# Nanobody substitutions against a Peptoniphilus DUF1492 domain-containing protein

Target, the DUF1492 domain-containing protein from Peptoniphilus: MTKKEFREIIYLDHLINSKLRLLDNLKSSRLQVKGMQLKSDVVQVSKQGNKQEDLIIRILDLEKEITKDIDKLIREKKKAKTIIDKLDGPYKVIMSMRYLECMKWEEIAYRLDYSIQAVYKIHGQALKRVE

Starting nanobody, numbered sequentially along the chain: QVQLQESGGGLVQAGGSLRLSCTVSGRTGTNFVLGWFRQAAGKGREFVAAMLWAIGRTYHTDSVKGRFTISKDSAKNTMYLQMNSLKPEDTAVYYCAHMSRFRSDMSDLRYDNWGQGTQVTVSS

Computed backbone of the complex, before any changes:
Amino acid sequence: MTKKEFREIIYLDHLINSKLRLLDNLKSSRLQVKGMQLKSDVVQVSKQGNKQEDLIIRILDLEKEITKDIDKLIREKKKAKTIIDKLDGPYKVIMSMRYLECMKWEEIAYRLDYSIQAVYKIHGQALKRVE
Amino acid sequence: QVQLQESGGGLVQAGGSLRLSCTVSGRTGTNFVLGWFRQAAGKGREFVAAMLWAIGRTYHTDSVKGRFTISKDSAKNTMYLQMNSLKPEDTAVYYCAHMSRFRSDMSDLRYDNWGQGTQVTVSS
Repeated sequence: MTKKEFREIIYLDHLINSKLRLLDNLKSSRLQVKGMQLKSDVVQVSKQGNKQEDLIIRILDLEKEITKDIDKLIREKKKAKTIIDKLDGPYKVIMSMRYLECMKWEEIAYRLDYSIQAVYKIHGQALKRVE
Repeated sequence: QVQLQESGGGLVQAGGSLRLSCTVSGRTGTNFVLGWFRQAAGKGREFVAAMLWAIGRTYHTDSVKGRFTISKDSAKNTMYLQMNSLKPEDTAVYYCAHMSRFRSDMSDLRYDNWGQGTQVTVSS
């Protein structure tokens, strides 16, 4: 795997969580539109009904996207695990924390009692060993 | 701020079935994961199954695949674990756990809140 392919794991993790937040916002908006539709007269009901249908379609599409992204993340982590398992010592530890656990650099440094510069250096060396 | 209440444990003969429930309350949001873990006497905590609540995507450990089914009732804020074809090695305390954001590794370290557990005993 290339450096770019390892970075995609982190990107997918962030993307999934961003889409989950968007999904929550859309579901909350649908509940507000539904409540307004129950209280509105004929003209407002017509407009809110179309907006409700649009929100339902967006929600279903987003759920499909999230499912697809999760399946891709799991596949990419499987590939990464196979490669990372061939490493040893601090290279294996840092690469596992970063790409299998999707841990932030600062947390990795804290847990290993390393400076963040040491973490970056070991990570750079680990990437050379797997390319 | 999240409370989890398990129920449905008990004694059952091998080959039997049992259904566990986990009711979640408090400030859960909609993007959480609920999971089932189990701990046999003298052993570590083991992942069993989980659900990403918002979309219903489920995960199972290999040893229970095909025998255990996870489901939800969104109106009751309740997750279920249907356990079929039970074996004596399924004997454990079963815990419900809550993770405030999705993480695909399903490690018990990712779960922020835990129920008190319900005993499942499978006799031969």

All structures and binding outcomes here were predicted by computation, and none was measured in an experiment.

## I55N

In the starting binder, I55 of CDR2 rested against the target's E63 and I66. Asparagine here greatly weakened predicted affinity, and the substitution was dropped. The mutant could not be placed reliably on the target. A polar amide was probably a poor replacement for the hydrocarbon covering I66.

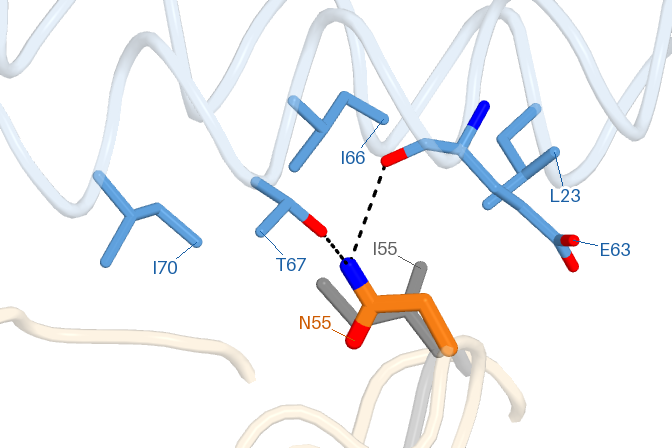
I55N near target L23, E63, I66, T67 and I70, with the old side chain gray, the new one orange and target residues blue. In every panel, a dashed line is a polar contact in that particular model; some don't hold up in repeat predictions, and the text doesn't count them.

## F102L

The binder's F102, in CDR3, lay against target I16 and I70. Introducing leucine brought no real shift in predicted binding, so phenylalanine stayed. The binder did move: L102 met target I70 and I74, and its backbone hydrogen-bonded to K77. Gains elsewhere, including a salt bridge from binder R103 to target E101, may have offset the contacts lost.

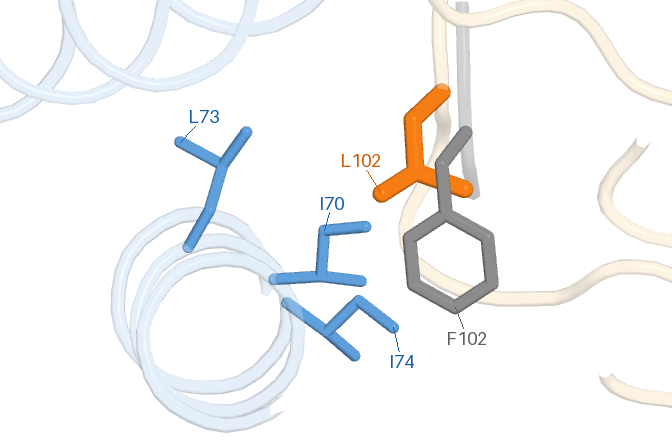
F102L near target I70, L73 and I74, with the old binder laid onto the new pose.

## S104R

S104 in CDR3 touched the target's L73 and hydrogen-bonded to its K77. The arginine mutant was predicted to be a far worse binder than the best design so far and was discarded. No dependable binding arrangement emerged. Arginine was probably too large for the site, and its positive charge would have sat near K77.

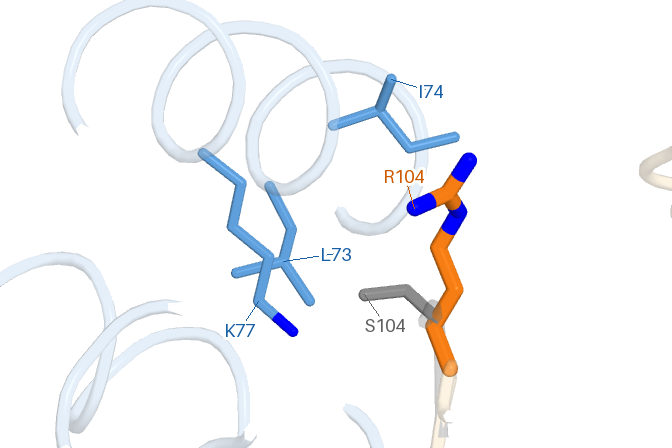
S104R near target L73, I74 and K77.

## L52R

The binder's L52, in CDR2, made a hydrophobic contact with target L20. The arginine mutant showed sharply reduced binding in the prediction, and leucine was retained. Its position on the target was uncertain, but burying a long, charged side chain against a nonpolar surface was the likely cost.

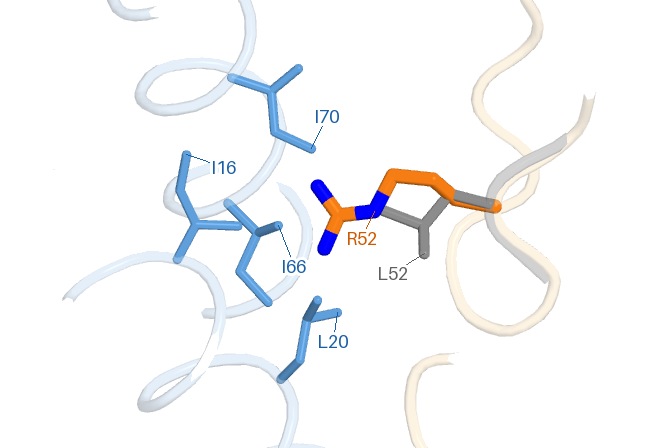
L52R near target I16, L20, I66 and I70, with the mutant laid onto the earlier design's pose.

## T30S

T30 in CDR1 both hydrogen-bonded to and leaned against the target's D24. Serine left the modelled interaction about as strong as before and was not adopted. It kept the hydrogen bond while giving up the close packing, which suggested that threonine's methyl group contributed little.

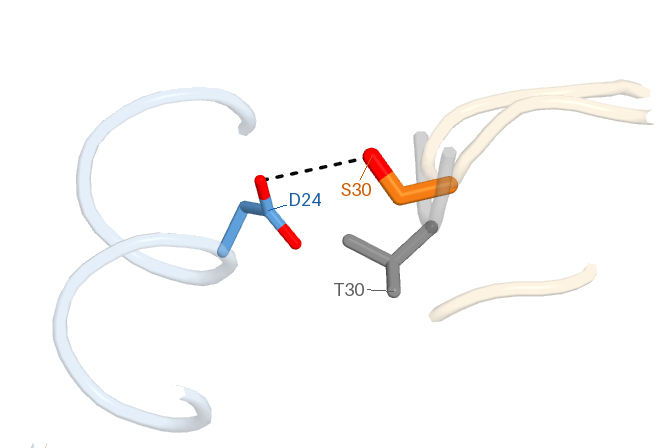
T30S beside target D24.

## S104A and R110Y

This mutant combined two CDR3 substitutions. S104 had contacted target L73 and K77, while R110 had lain against target E101, forming a salt bridge and a hydrogen bond to its backbone. The pair rendered the binder stickier in the prediction, and the mutant became the best design so far.

A104 still touched L73, and Y110 rested against E101 without arginine's polar bonds. The hydrogen bond to target N17 passed from binder R101 to the backbone of F102. A small nonpolar side chain may have suited L73, but this mutant alone could not separate the two effects.

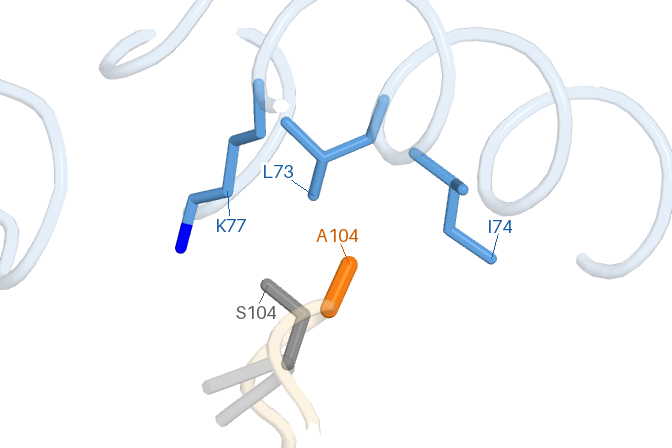
S104A near target L73, I74 and K77.

## F102L with A104 and Y110 in place

Binder F102 now contacted target I16, L20 and I70, with its backbone bonded to N17. In this background, leucine weakened predicted affinity severely and was rejected. The binder shifted again, taking L102 to target I74 and K77, and binder A104 lost its contact with target L73. The ring probably helped hold the arrangement that the new design depended on, so the earlier tolerance of leucine did not transfer.

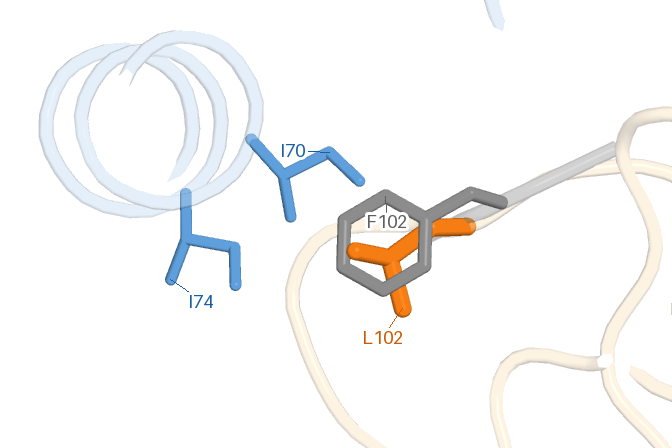
F102L near target I70 and I74, with the old binder laid onto the new pose.

## F102D

Aspartate next replaced the same phenylalanine, which sat among target I16, L20 and I70. The result was a steep decline in computed binding, and F102 remained. The prediction settled on no trustworthy complex. A short, charged side chain would presumably have left that hydrophobic patch uncovered while being costly to strip of water.

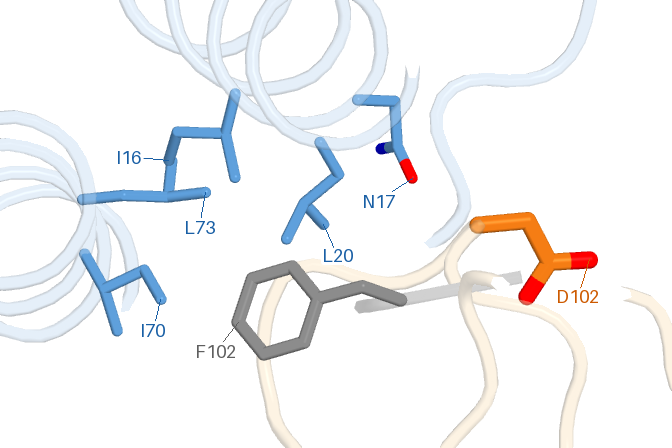
F102D near target I16, N17, L20, I70 and L73, with the mutant laid onto the earlier design's pose.

## R57Y

R57 in CDR2 touched the target's I70 and formed a salt bridge with its D71. The tyrosine mutant was predicted to bind better than the best design so far and took its place. Y57 spread across target T67, I70, D71 and I74 and hydrogen-bonded to D71, while the backbone of binder R103 gained a bond to target K77. Tyrosine seemed to suit this mixed surface, covering the isoleucines while still offering the aspartate a polar partner.

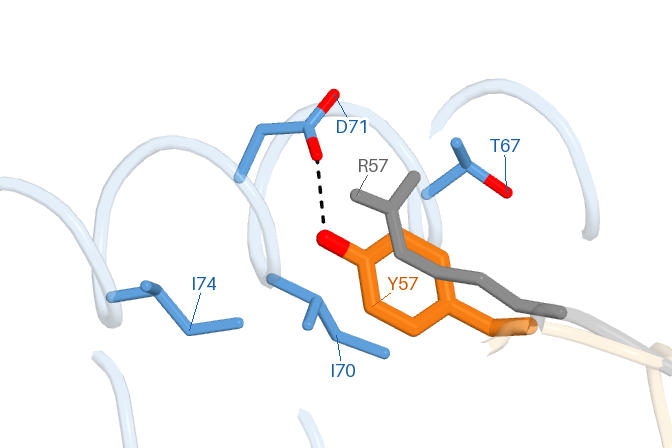
R57Y near target T67, I70, D71 and I74.

## L52M

Methionine was substituted for binder L52, which still rested on target L20. This mutant showed reduced predicted binding and was set aside. M52 reached target I70 as well as L20, but the binder lost the salt bridge from its R101 to target D13 and both backbone hydrogen bonds to target K27 and K77. The longer side chain may have nudged the neighbouring loops out of position, so hydrophobicity alone appeared insufficient here.

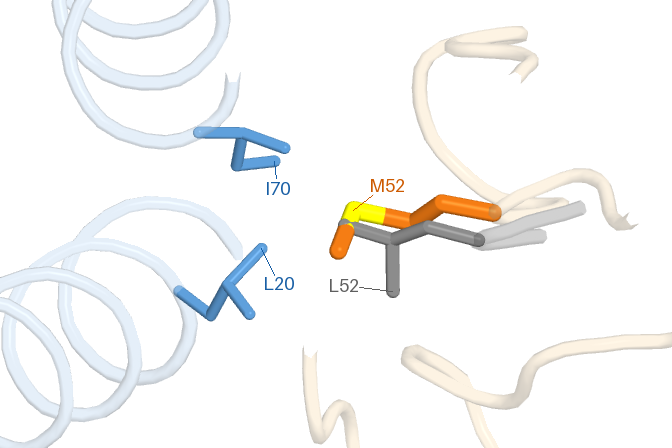
L52M near target L20 and I70.

## A54L

A54 in CDR2 engaged the target only through a backbone hydrogen bond to K27. Leucine strengthened the modelled interaction, and this mutant became the best design so far. L54 kept that bond and added contacts with target L20, L23 and D24, while binder F102 regained contact with L20. Filling out the hydrophobic surface apparently outweighed losses in CDR1, where N31 let go of target L20 and T30 no longer pressed against target D24.

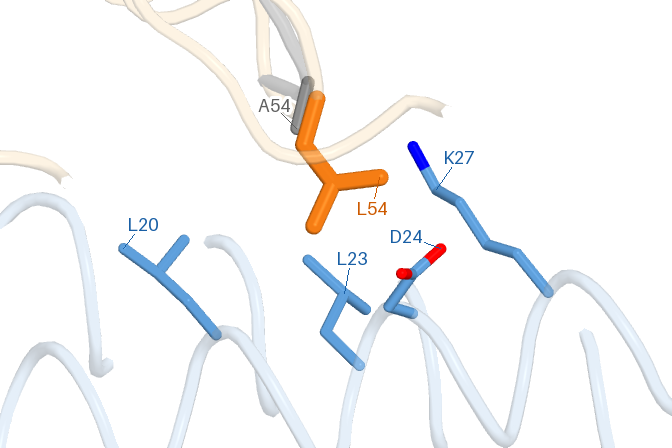
A54L near target L20, L23, D24 and K27.

## L54K

Lysine then replaced the binder's new L54, which covered target L20, L23 and D24. It made the binder less sticky in the prediction, so leucine stayed. K54 touched L23 and formed a salt bridge with D24, but lost the L20 contact and the backbone bond to target K27. The charge pair evidently did not repay those losses, and the nearby positive charge of K27 may have added a penalty.

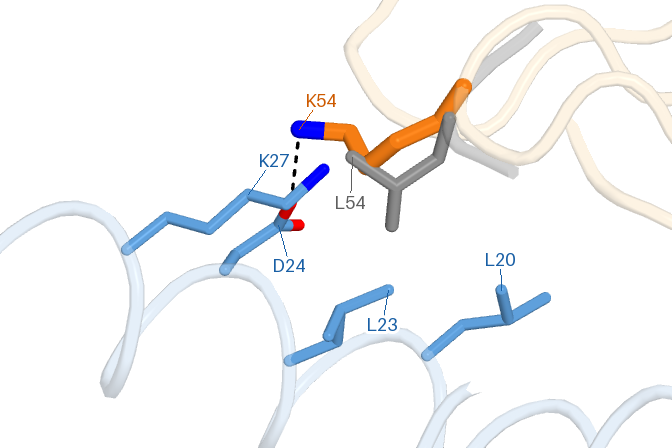
L54K near target L20, L23, D24 and K27.

## L109F

L109 in CDR3 only grazed the target's E101, M103 and R111. Phenylalanine left predicted affinity essentially as it was and was not carried forward. The ring settled against target M103 and R111, and binder Y110 drew closer to target E101. These contacts brought no clear benefit, perhaps because they lay outside the main hydrophobic patch.

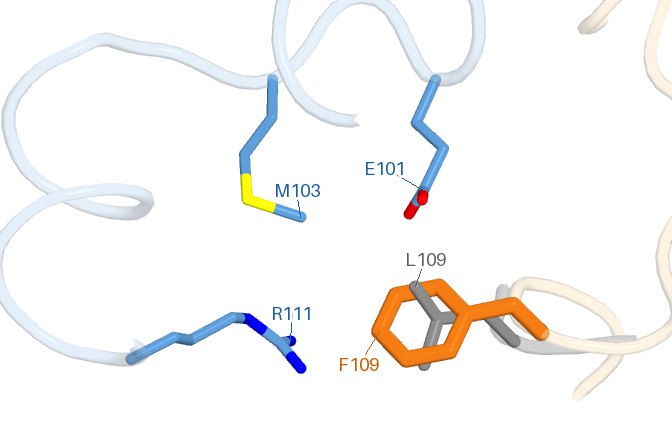
L109F near target E101, M103 and R111.

## Y110R

Binder Y110 by now made only glancing contact with target E101, M103 and E107. Restoring the original arginine produced no appreciable shift in computed binding, and tyrosine was kept. R110 hydrogen-bonded to the backbone of E101 without re-forming the salt bridge. This reversal pointed to S104A as the likelier source of the earlier joint gain, although the background had changed since then.

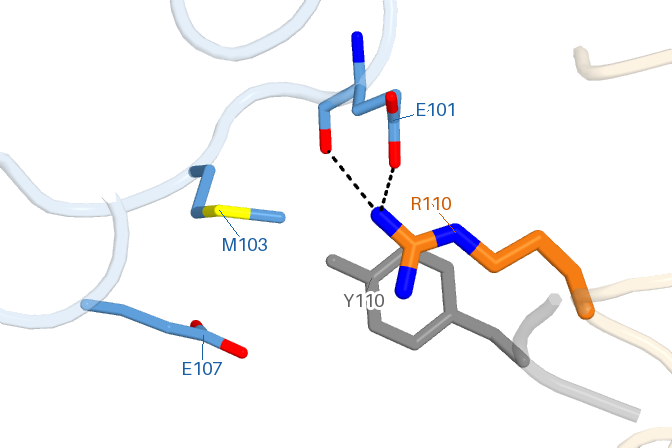
Y110R near target E101, M103 and E107.

## N31R

N31 in CDR1 lay just within reach of target L20, R21 and D24. The arginine mutant was predicted to be about as good a binder as the best design so far, which it did not replace. R31 lay against all three residues and formed a salt bridge with D24, but binder L54 lost target L20 and binder R101 lost target N17. It appeared to trade one set of contacts for another.

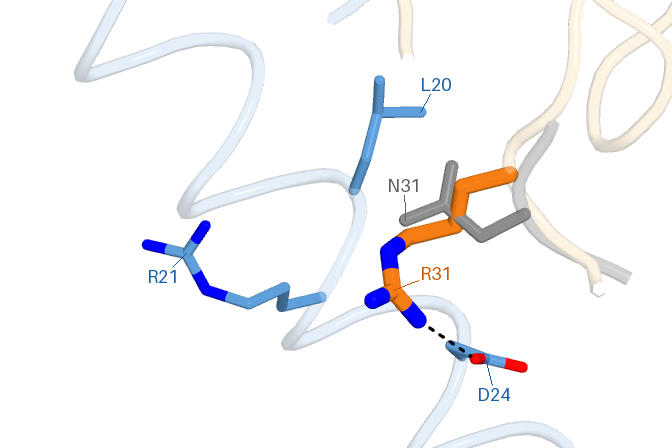
N31R near target L20, R21 and D24.

## L54H

Histidine replaced binder L54, which touched target L20, L23 and D24 and bonded to K27 through its backbone. The mutant showed greatly reduced predicted binding and was rejected. H54 merely brushed K27, and the return of binder N31 to target L20 did not compensate. The rigid, polar ring probably could not settle where leucine had, and it forfeited a backbone bond that even alanine had made.

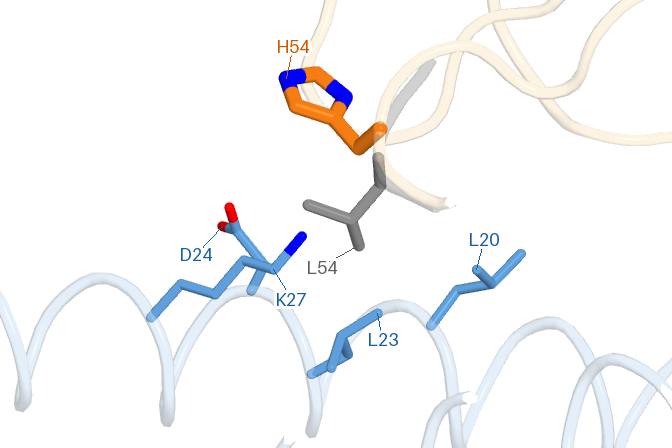
L54H near target L20, L23, D24 and K27.

## What the predictions favored against this target

The best design overall carried A54L, R57Y, S104A and R110Y. It was predicted to bind far better than the starting nanobody, with a confidently modelled interface.

Final design: QVQLQESGGGLVQAGGSLRLSCTVSGRTGTNFVLGWFRQAAGKGREFVAAMLWLIGYTYHTDSVKGRFTISKDSAKNTMYLQMNSLKPEDTAVYYCAHMSRFRADMSDLYYDNWGQGTQVTVSS

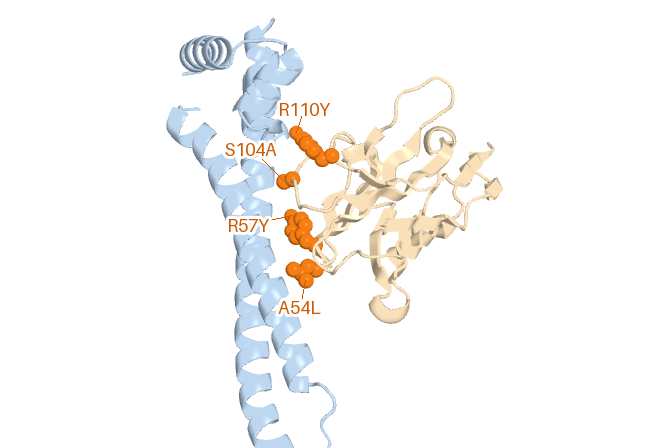
The final complex, with the target pale blue, the binder pale orange and the side chains that differ from the start as orange spheres.

The predictions favored close-fitting hydrophobic coverage of the target's helical surface, chiefly I16, L20, L23, I66, I70, L73 and I74. CDR2 supplied much of it through leucines at 52 and 54, isoleucine at 55 and a tyrosine at 57 that also bonded to target D71. In CDR3, the preference was for phenylalanine at 102 and a small residue at 104, probably alanine.

Polar contacts framed this core. Binder T30 bonded to target D24, binder R101 paired with target D13, and the backbones of binder residues 54, 102 and 104 bonded to target K27, N17 and K77, respectively. The substitutions tried at binder positions 30, 31 and 109, and the reversal at 110, made little predicted difference.

The changes to avoid were charged side chains at binder positions 52, 54, 102 and 104, asparagine at 55 and histidine at 54. Even conservative hydrophobic swaps could be costly, as with methionine at 52 and, in the improved background, leucine at 102. Neither mutant that placed a salt bridge on target D24 improved predicted binding, whereas extending nonpolar coverage from positions 54 and 57 did.